# Point mutations in a minibinder against a Mor transcription activator domain-containing protein

The starting design was a 65-residue minibinder whose two helices lay across a largely helical surface of its target, a Mor transcription activator domain-containing protein. All structures and changes in binding described here were computed rather than measured.

Target sequence: MELSDETLQQIREMAAALLPPAEIAILISLPAGERSYFCDICRNHHHSPIYEAYHQGRLQTKFELRKTVIKLAKAGSPAAEPLADKYMKEQIIND

Starting design: MNFDDEELDDDIIEFLEFYNLYKQTKKTVATTGDSETEEVADDTKSVLTNFFSMYKKFFKILKKQ

The two are predicted to dock like this:
Amino acid sequence: MELSDETLQQIREMAAALLPPAEIAILISLPAGERSYFCDICRNHHHSPIYEAYHQGRLQTKFELRKTVIKLAKAGSPAAEPLADKYMKEQIIND
Amino acid sequence: MNFDDEELDDDIIEFLEFYNLYKQTKKTVATTGDSETEEVADDTKSVLTNFFSMYKKFFKILKKQ
Repeated sequence: MELSDETLQQIREMAAALLPPAEIAILISLPAGERSYFCDICRNHHHSPIYEAYHQGRLQTKFELRKTVIKLAKAGSPAAEPLADKYMKEQIIND
Repeated sequence: MNFDDEELDDDIIEFLEFYNLYKQTKKTVATTGDSETEEVADDTKSVLTNFFSMYKKFFKILKKQ
């Protein structure tokens, strides 16, 4: 499945809004028979430009949220400390 | 919640935790008046505002389907 660069950018924006692949497939007007394959590409085809666009958008939002949480914890917010600690523990310390 | 996509489910949970953090931070600022926390609470509000603006655009289109 090959999609235009314009469509790939739309996928990034939709994934940044945390839309699931099934809803993205509808929004980019894929024929109903192609939507299941599109969802499979988003989840499993690691070298596809579609996989890359989907995860780039999704991760952009994830990193923006985490950056803000860490900033709040550094400012001394007690509510942010458990979340900031959680994100740090998700990283491998063997760096 | 979409049970067919565990990574997206985790992202939605993380977003909801962020939204709850914003509510708690806003309450803390109103109670203590800490100006540094207030500045970061404004950043948190901006992130949420931008996200909901994008989401509303796509949700409107999906409702027509």

The binder's acidic N-terminal loop and the beginning of helix 1 formed salt bridges with target arginines. Further along that helix, binder F15, F18 and L21 covered a nonpolar surface that included target L18, L65, V69 and A79. Helix 2 ran back across the site, from target A75 to L19 and L27. Each step made one mutation in the current lead, the best design up to that point.

## Step 1: L21V

The binder with L21V was predicted to be a comparable hit to the starting design, which remained the current lead. In helix 1, leucine had reached target V69, L72, A79, A80 and L83, whereas the shorter valine kept only the alanines. New contacts elsewhere, including a hydrogen bond from binder T25 to target S77, may have offset the loss.

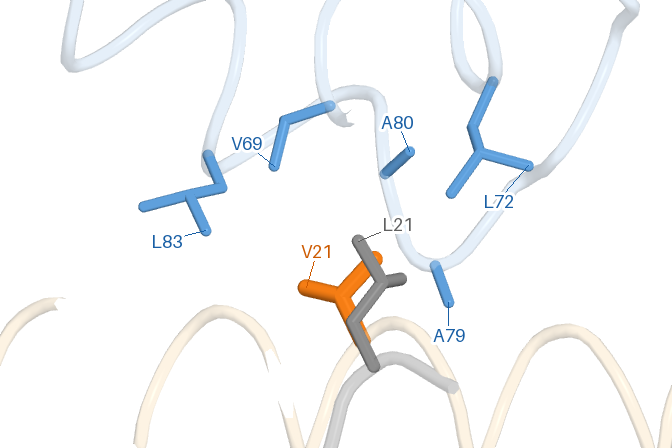
L21V beside target V69, L72, A79, A80 and L83, with the old side chain in gray, the new one in orange and target residues in blue. Here and below, any dashes link polar atoms that lie close in one sampled model; the text follows the consensus of the predictions, so the two can differ.

## Step 2: T44Y

Predicted affinity after T44Y was greatly reduced, and the mutation was discarded. The helix 2 threonine had only grazed target T68 and L72. With tyrosine the binder could not be placed reliably, so no contacts explain the result, although the ring may have been too large to fit against the target helix.

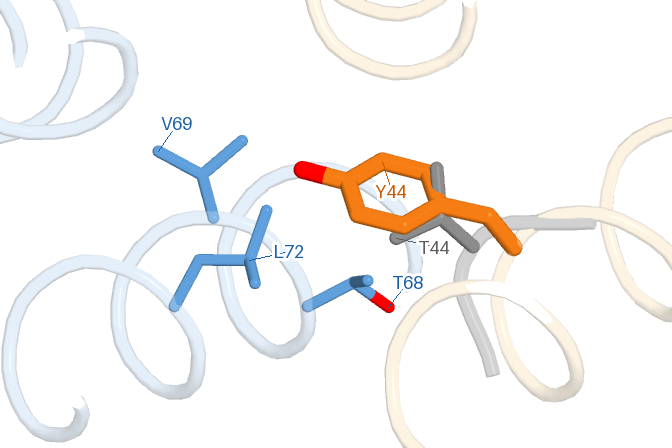
T44Y with target T68, V69 and L72.

## Step 3: E17D

The computed verdict on E17D was inconsequential, so glutamate stayed. The shorter aspartate in helix 1 still rested against target L83 but gave up the salt bridge to target K86, suggesting that this charge pair contributed little.

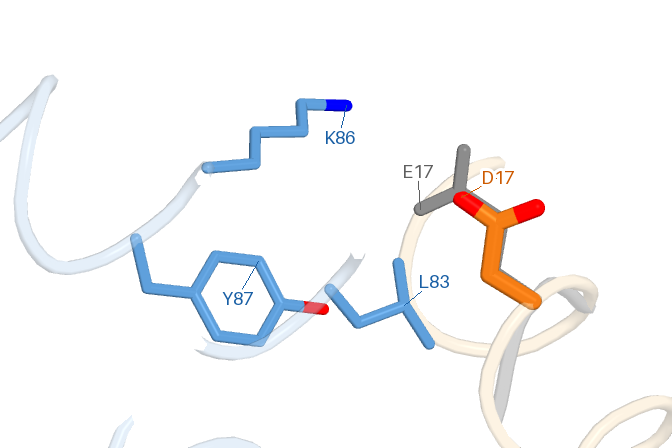
E17D near target L83, K86 and Y87.

## Step 4: Y55M

With Y55M, modelled affinity held, and the current lead was unchanged. The helix 2 tyrosine had lain against target L19, while methionine only brushed target A17. The ring's contact therefore appeared dispensable, at least with a flexible nonpolar replacement.

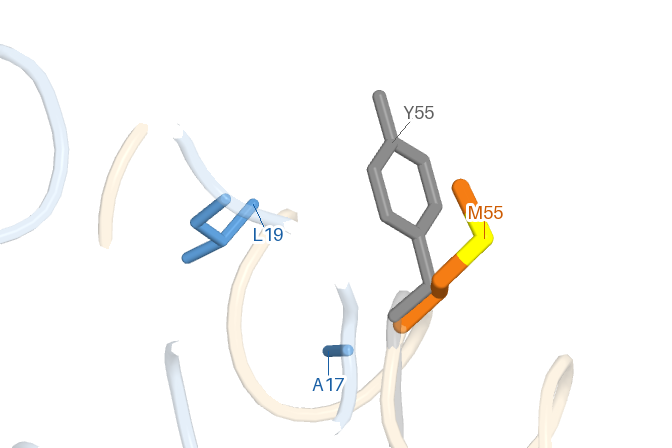
Y55M alongside target A17 and L19.

## Step 5: E14K

E14K was predicted to be strongly unfavorable for binding and was rejected. In helix 1, the glutamate had formed a salt bridge with target R66 and packed against target Y87. The variant had no dependable placement, but a positive lysine facing the arginine would plausibly have turned attraction into repulsion.

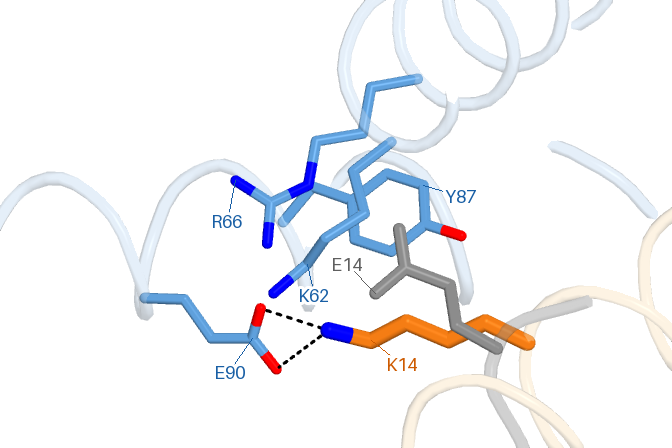
E14K among target K62, R66, Y87 and E90.

## Step 6: E14L

The binder with E14L was a weaker predicted hit than the current lead, so glutamate was retained. Its bound arrangement was also uncertain. Leucine can neither pair with the charge of target R66 nor repel it, which may explain a loss smaller than that with lysine.

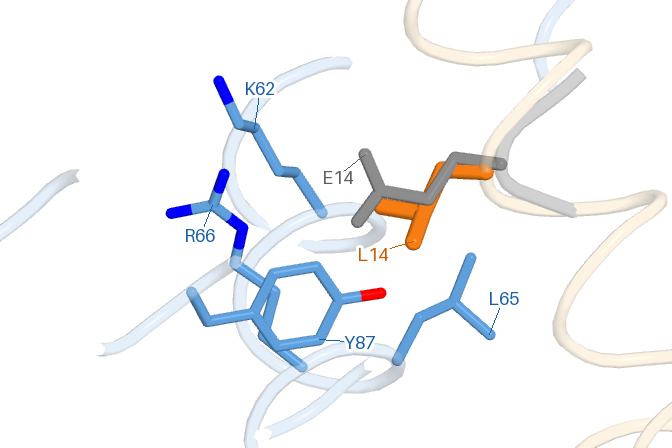
E14L with target K62, L65, R66 and Y87.

## Step 7: T37L

Computed affinity after T37L improved, and this variant became the current lead. Near the start of helix 2, threonine had made only glancing contact with target L72 and A75. Leucine settled against target A75 and S77, where a helix gives way to a loop, and binder T25 gained a hydrogen bond to that serine. The longer nonpolar side chain probably covered surface that threonine could not reach.

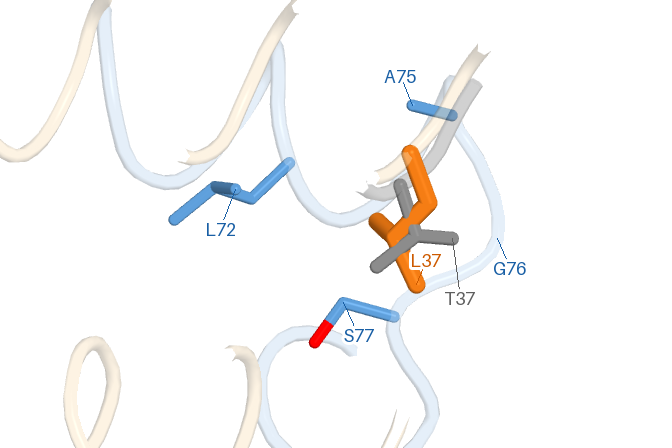
T37L beside target L72, A75, G76 and S77.

## Step 8: F59K

The computed verdict on F59K was beneficial, and it joined T37L in the current lead. The helix 2 phenylalanine had no consistent partner on the target, whereas lysine formed a salt bridge with target E23. Exchanging an idle ring for a complementary charge was the likely benefit, although a salt bridge also appeared between binder D9 and target R58.

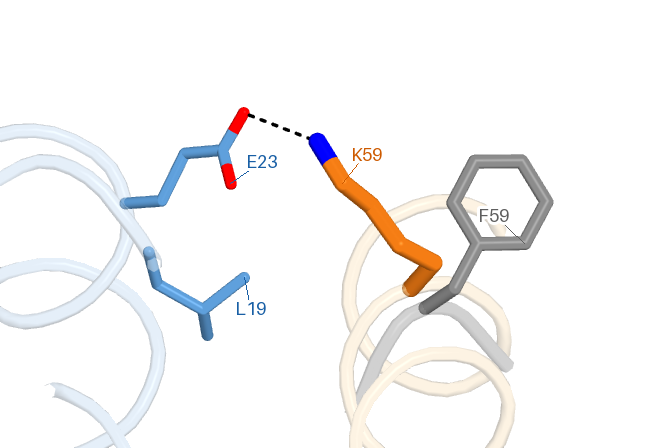
F59K with target L19 and E23.

## Step 9: T44H

As a result of T44H, predicted affinity decreased, and threonine was kept. In the current lead it now packed against target T68 and L72. Histidine preserved those contacts and added a hydrogen bond to target T68, but binder F18 lost its own contact with that residue. Together with the tyrosine result, this suggested that larger side chains crowded the position.

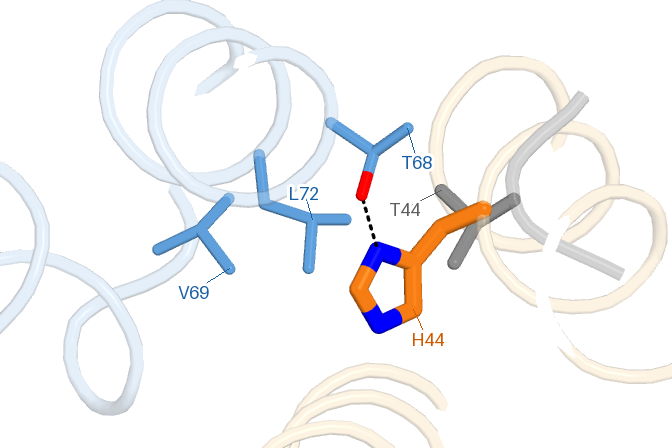
T44H near target T68, V69 and L72.

## Step 10: K59S

K59S was modelled as unfavorable for binding and was not adopted. Short and uncharged, serine lost the salt bridge to target E23 and found no lasting contact in its place. The earlier gain therefore seemed to owe something to lysine itself, beyond the removal of phenylalanine.

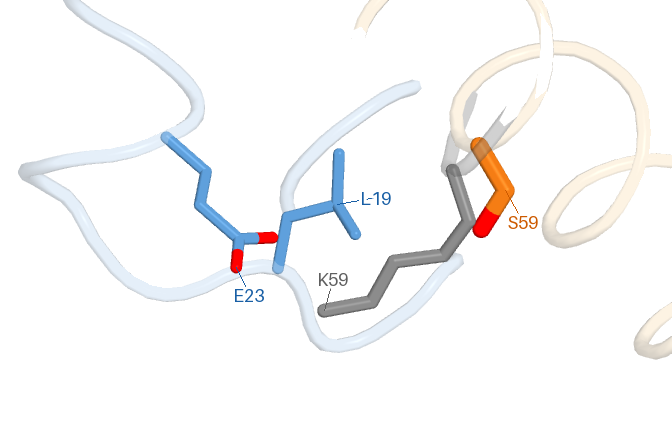
K59S alongside target L19 and E23.

## Step 11: L37A

The binder with L37A was predicted to be a much weaker hit than the current lead and was set aside. Leucine had covered target A75, G76 and S77, while alanine made no persistent contact. A methyl group was apparently too short to span the gap, so nonpolar character alone did not suffice.

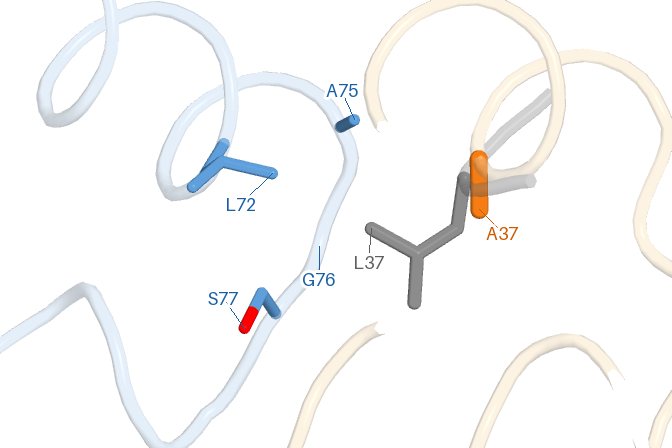
L37A with target L72, A75, G76 and S77.

## Step 12: L21V with T37L and F59K present

Predicted affinity after L21V was again essentially unchanged, and leucine stayed. Valine kept target A79 and A80 but no longer reached target V69 or L83. The same outcome in two backgrounds suggested that the extra reach mattered little, though salt bridges elsewhere also shifted.

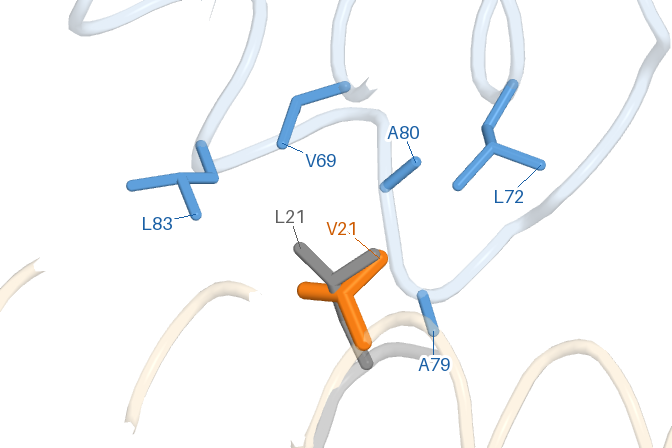
L21V among target V69, L72, A79, A80 and L83.

## Step 13: K59Y

The computed verdict on K59Y was detrimental, so lysine remained. Tyrosine forfeited the salt bridge with target E23 and established no regular contact. Since phenylalanine, serine and tyrosine all fell below lysine, charge explained the preference better than size did.

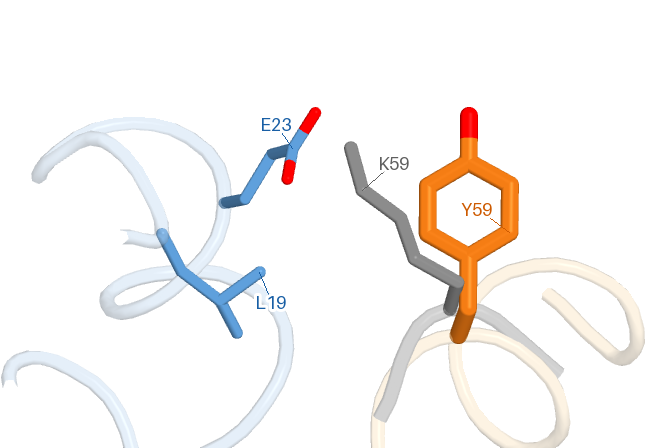
K59Y beside target L19 and E23.

## Step 14: L37K

As a result of L37K, modelled affinity decreased sharply, and the mutation was dropped. Lysine only skimmed target A75, G76 and S77, where leucine had fitted closely, and binder T25 lost its hydrogen bond to target S77. Lysine had ample length, but its charged tip was probably ill suited to this uncharged patch.

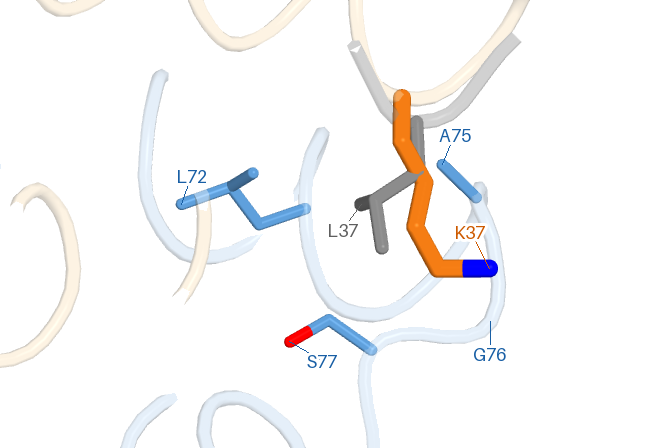
L37K near target L72, A75, G76 and S77.

## Step 15: Y55H

Y55H was predicted to be strongly unfavorable for binding, and tyrosine was kept. Histidine exchanged packing against target L19 for a hydrogen bond to the backbone of target A17. Methionine had lost the same packing without penalty, albeit in the starting background, so that loss was an insufficient explanation. Placing a polar ring against nonpolar surface may have cost more than the hydrogen bond returned.

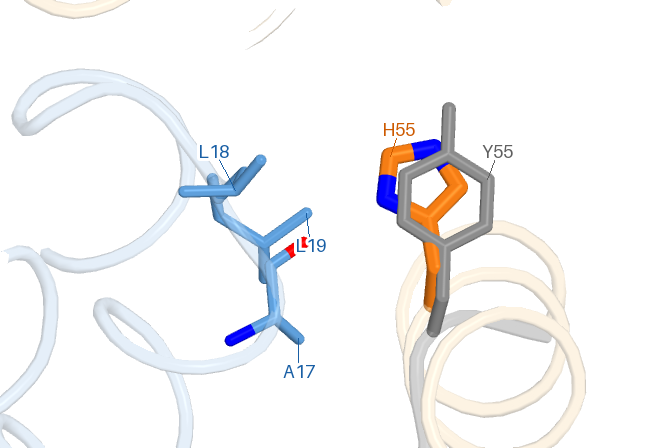
Y55H with target A17, L18 and L19.

## Step 16: T25D

The binder with T25D was a weaker computed hit than the current lead and was not carried forward. In helix 1, threonine had both hydrogen-bonded to target S77 and packed against it. Aspartate kept only the hydrogen bond, while binder L37 lost contact with target A75 and G76. The carboxylate may have disturbed the close fit around this loop.

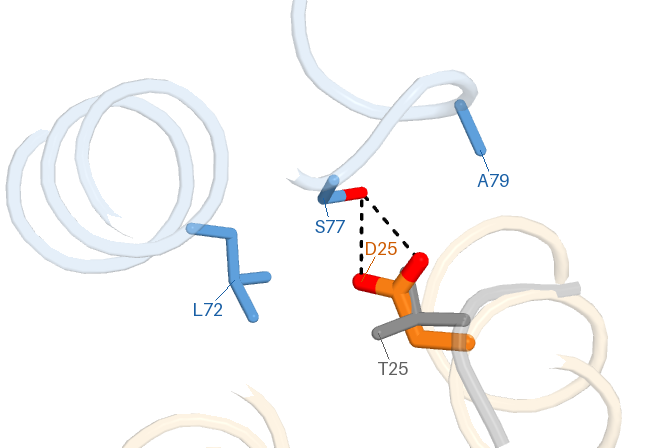
T25D beside target L72, S77 and A79.

## Step 17: T25Q

Predicted affinity after T25Q was reduced, leaving threonine in place. Glutamine preserved the hydrogen bond to target S77 but moved its packing to target L72. Because a neutral replacement also fell short, the compact shape of threonine against the serine seemed to matter as well as the bond.

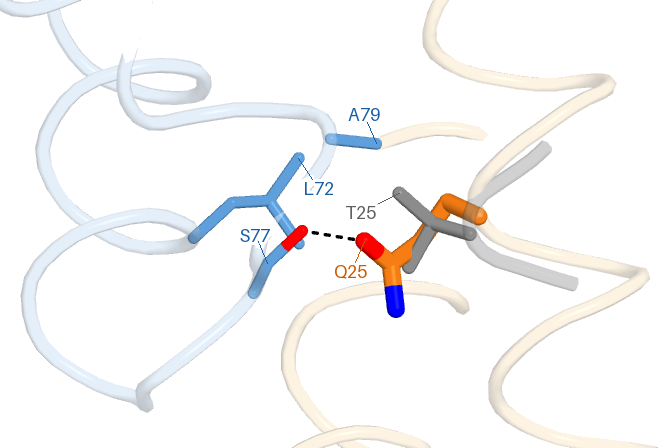
T25Q with target L72, S77 and A79.

## Step 18: I12Q

The computed verdict on I12Q was beneficial, and it entered the current lead alongside T37L and F59K. The helix 1 isoleucine had rested against target L18, whereas glutamine hydrogen-bonded to that residue's backbone. Loops often leave backbone groups available for pairing, and the side-chain amide probably satisfied one here. Binder D11 also gained contact with target K62, while binder D5 came near the like-charged target E23.

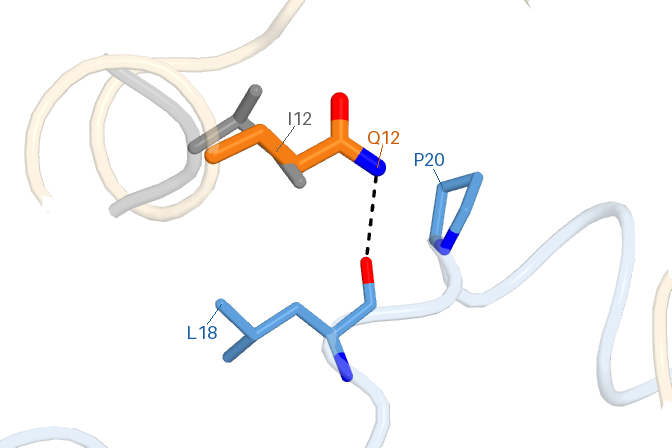
I12Q alongside target L18 and P20.

## Step 19: F58Y

With F58Y, predicted affinity held, so phenylalanine was retained. Near the end of helix 2, either ring lay against target M14, A17, L19 and L27, although tyrosine lost contact with target E13. The shared aromatic ring appeared to do the work, with no evident benefit from the hydroxyl.

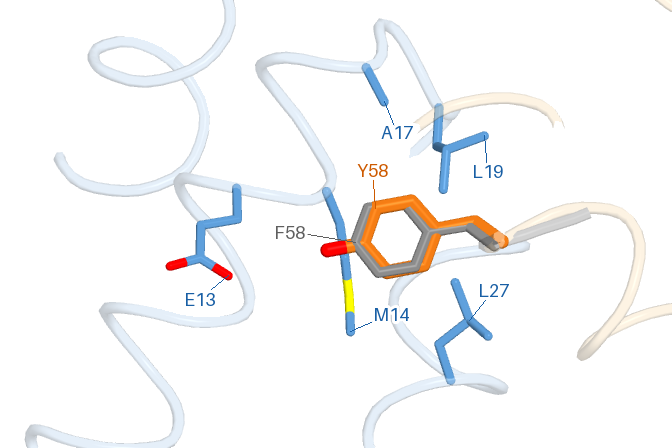
F58Y among target E13, M14, A17, L19 and L27.

## The design with I12Q, T37L and F59K

The best design in the series carried I12Q, T37L and F59K. Its predicted binding was far better than that of the starting design, and its interface was modelled with confidence.

Final design: MNFDDEELDDDQIEFLEFYNLYKQTKKTVATTGDSELEEVADDTKSVLTNFFSMYKKFKKILKKQ

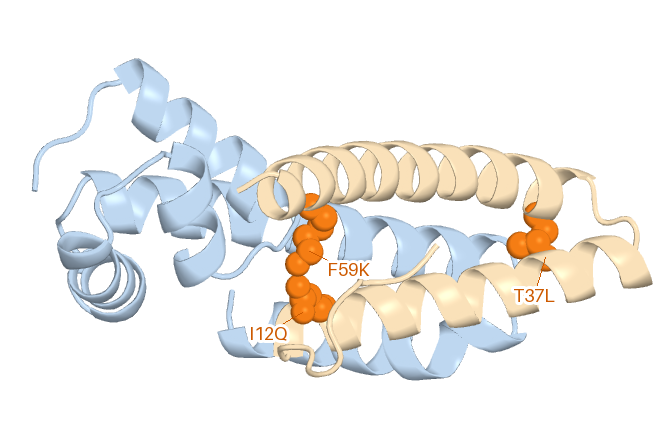
The whole final complex, with the target in pale blue, the binder in pale orange and the side chains of I12Q, T37L and F59K as orange spheres.

Overall, the predictions favored a nonpolar binding face bordered by complementary charges. Binder F15, F18, F51 and F58 covered the surface around target L18, L19, L65 and V69, although only F58 among them was varied. The charge preferences supported by mutation were glutamate at binder position 14, facing target K62 and R66, and lysine at position 59, facing target E23.

At the target's loops, the predictions favored a sizeable aliphatic side chain, leucine, at binder position 37 against target A75 to S77, a compact threonine at position 25 beside target S77, and glutamine at position 12 to bond with the backbone of target L18. Binder position 44 fared best as a small threonine. Valine at binder position 21, aspartate at 17, methionine at 55 and tyrosine at 58 were tolerated without gain.

The binder changes to avoid, according to the predictions, were removing or reversing the charge at position 14, removing it at 59, shortening or charging 37, enlarging 44, and placing histidine at 55 or aspartate or glutamine at 25. An added hydrogen bond did not by itself raise predicted affinity, and it appeared to help only where the side chain also suited the space and polarity of its surroundings.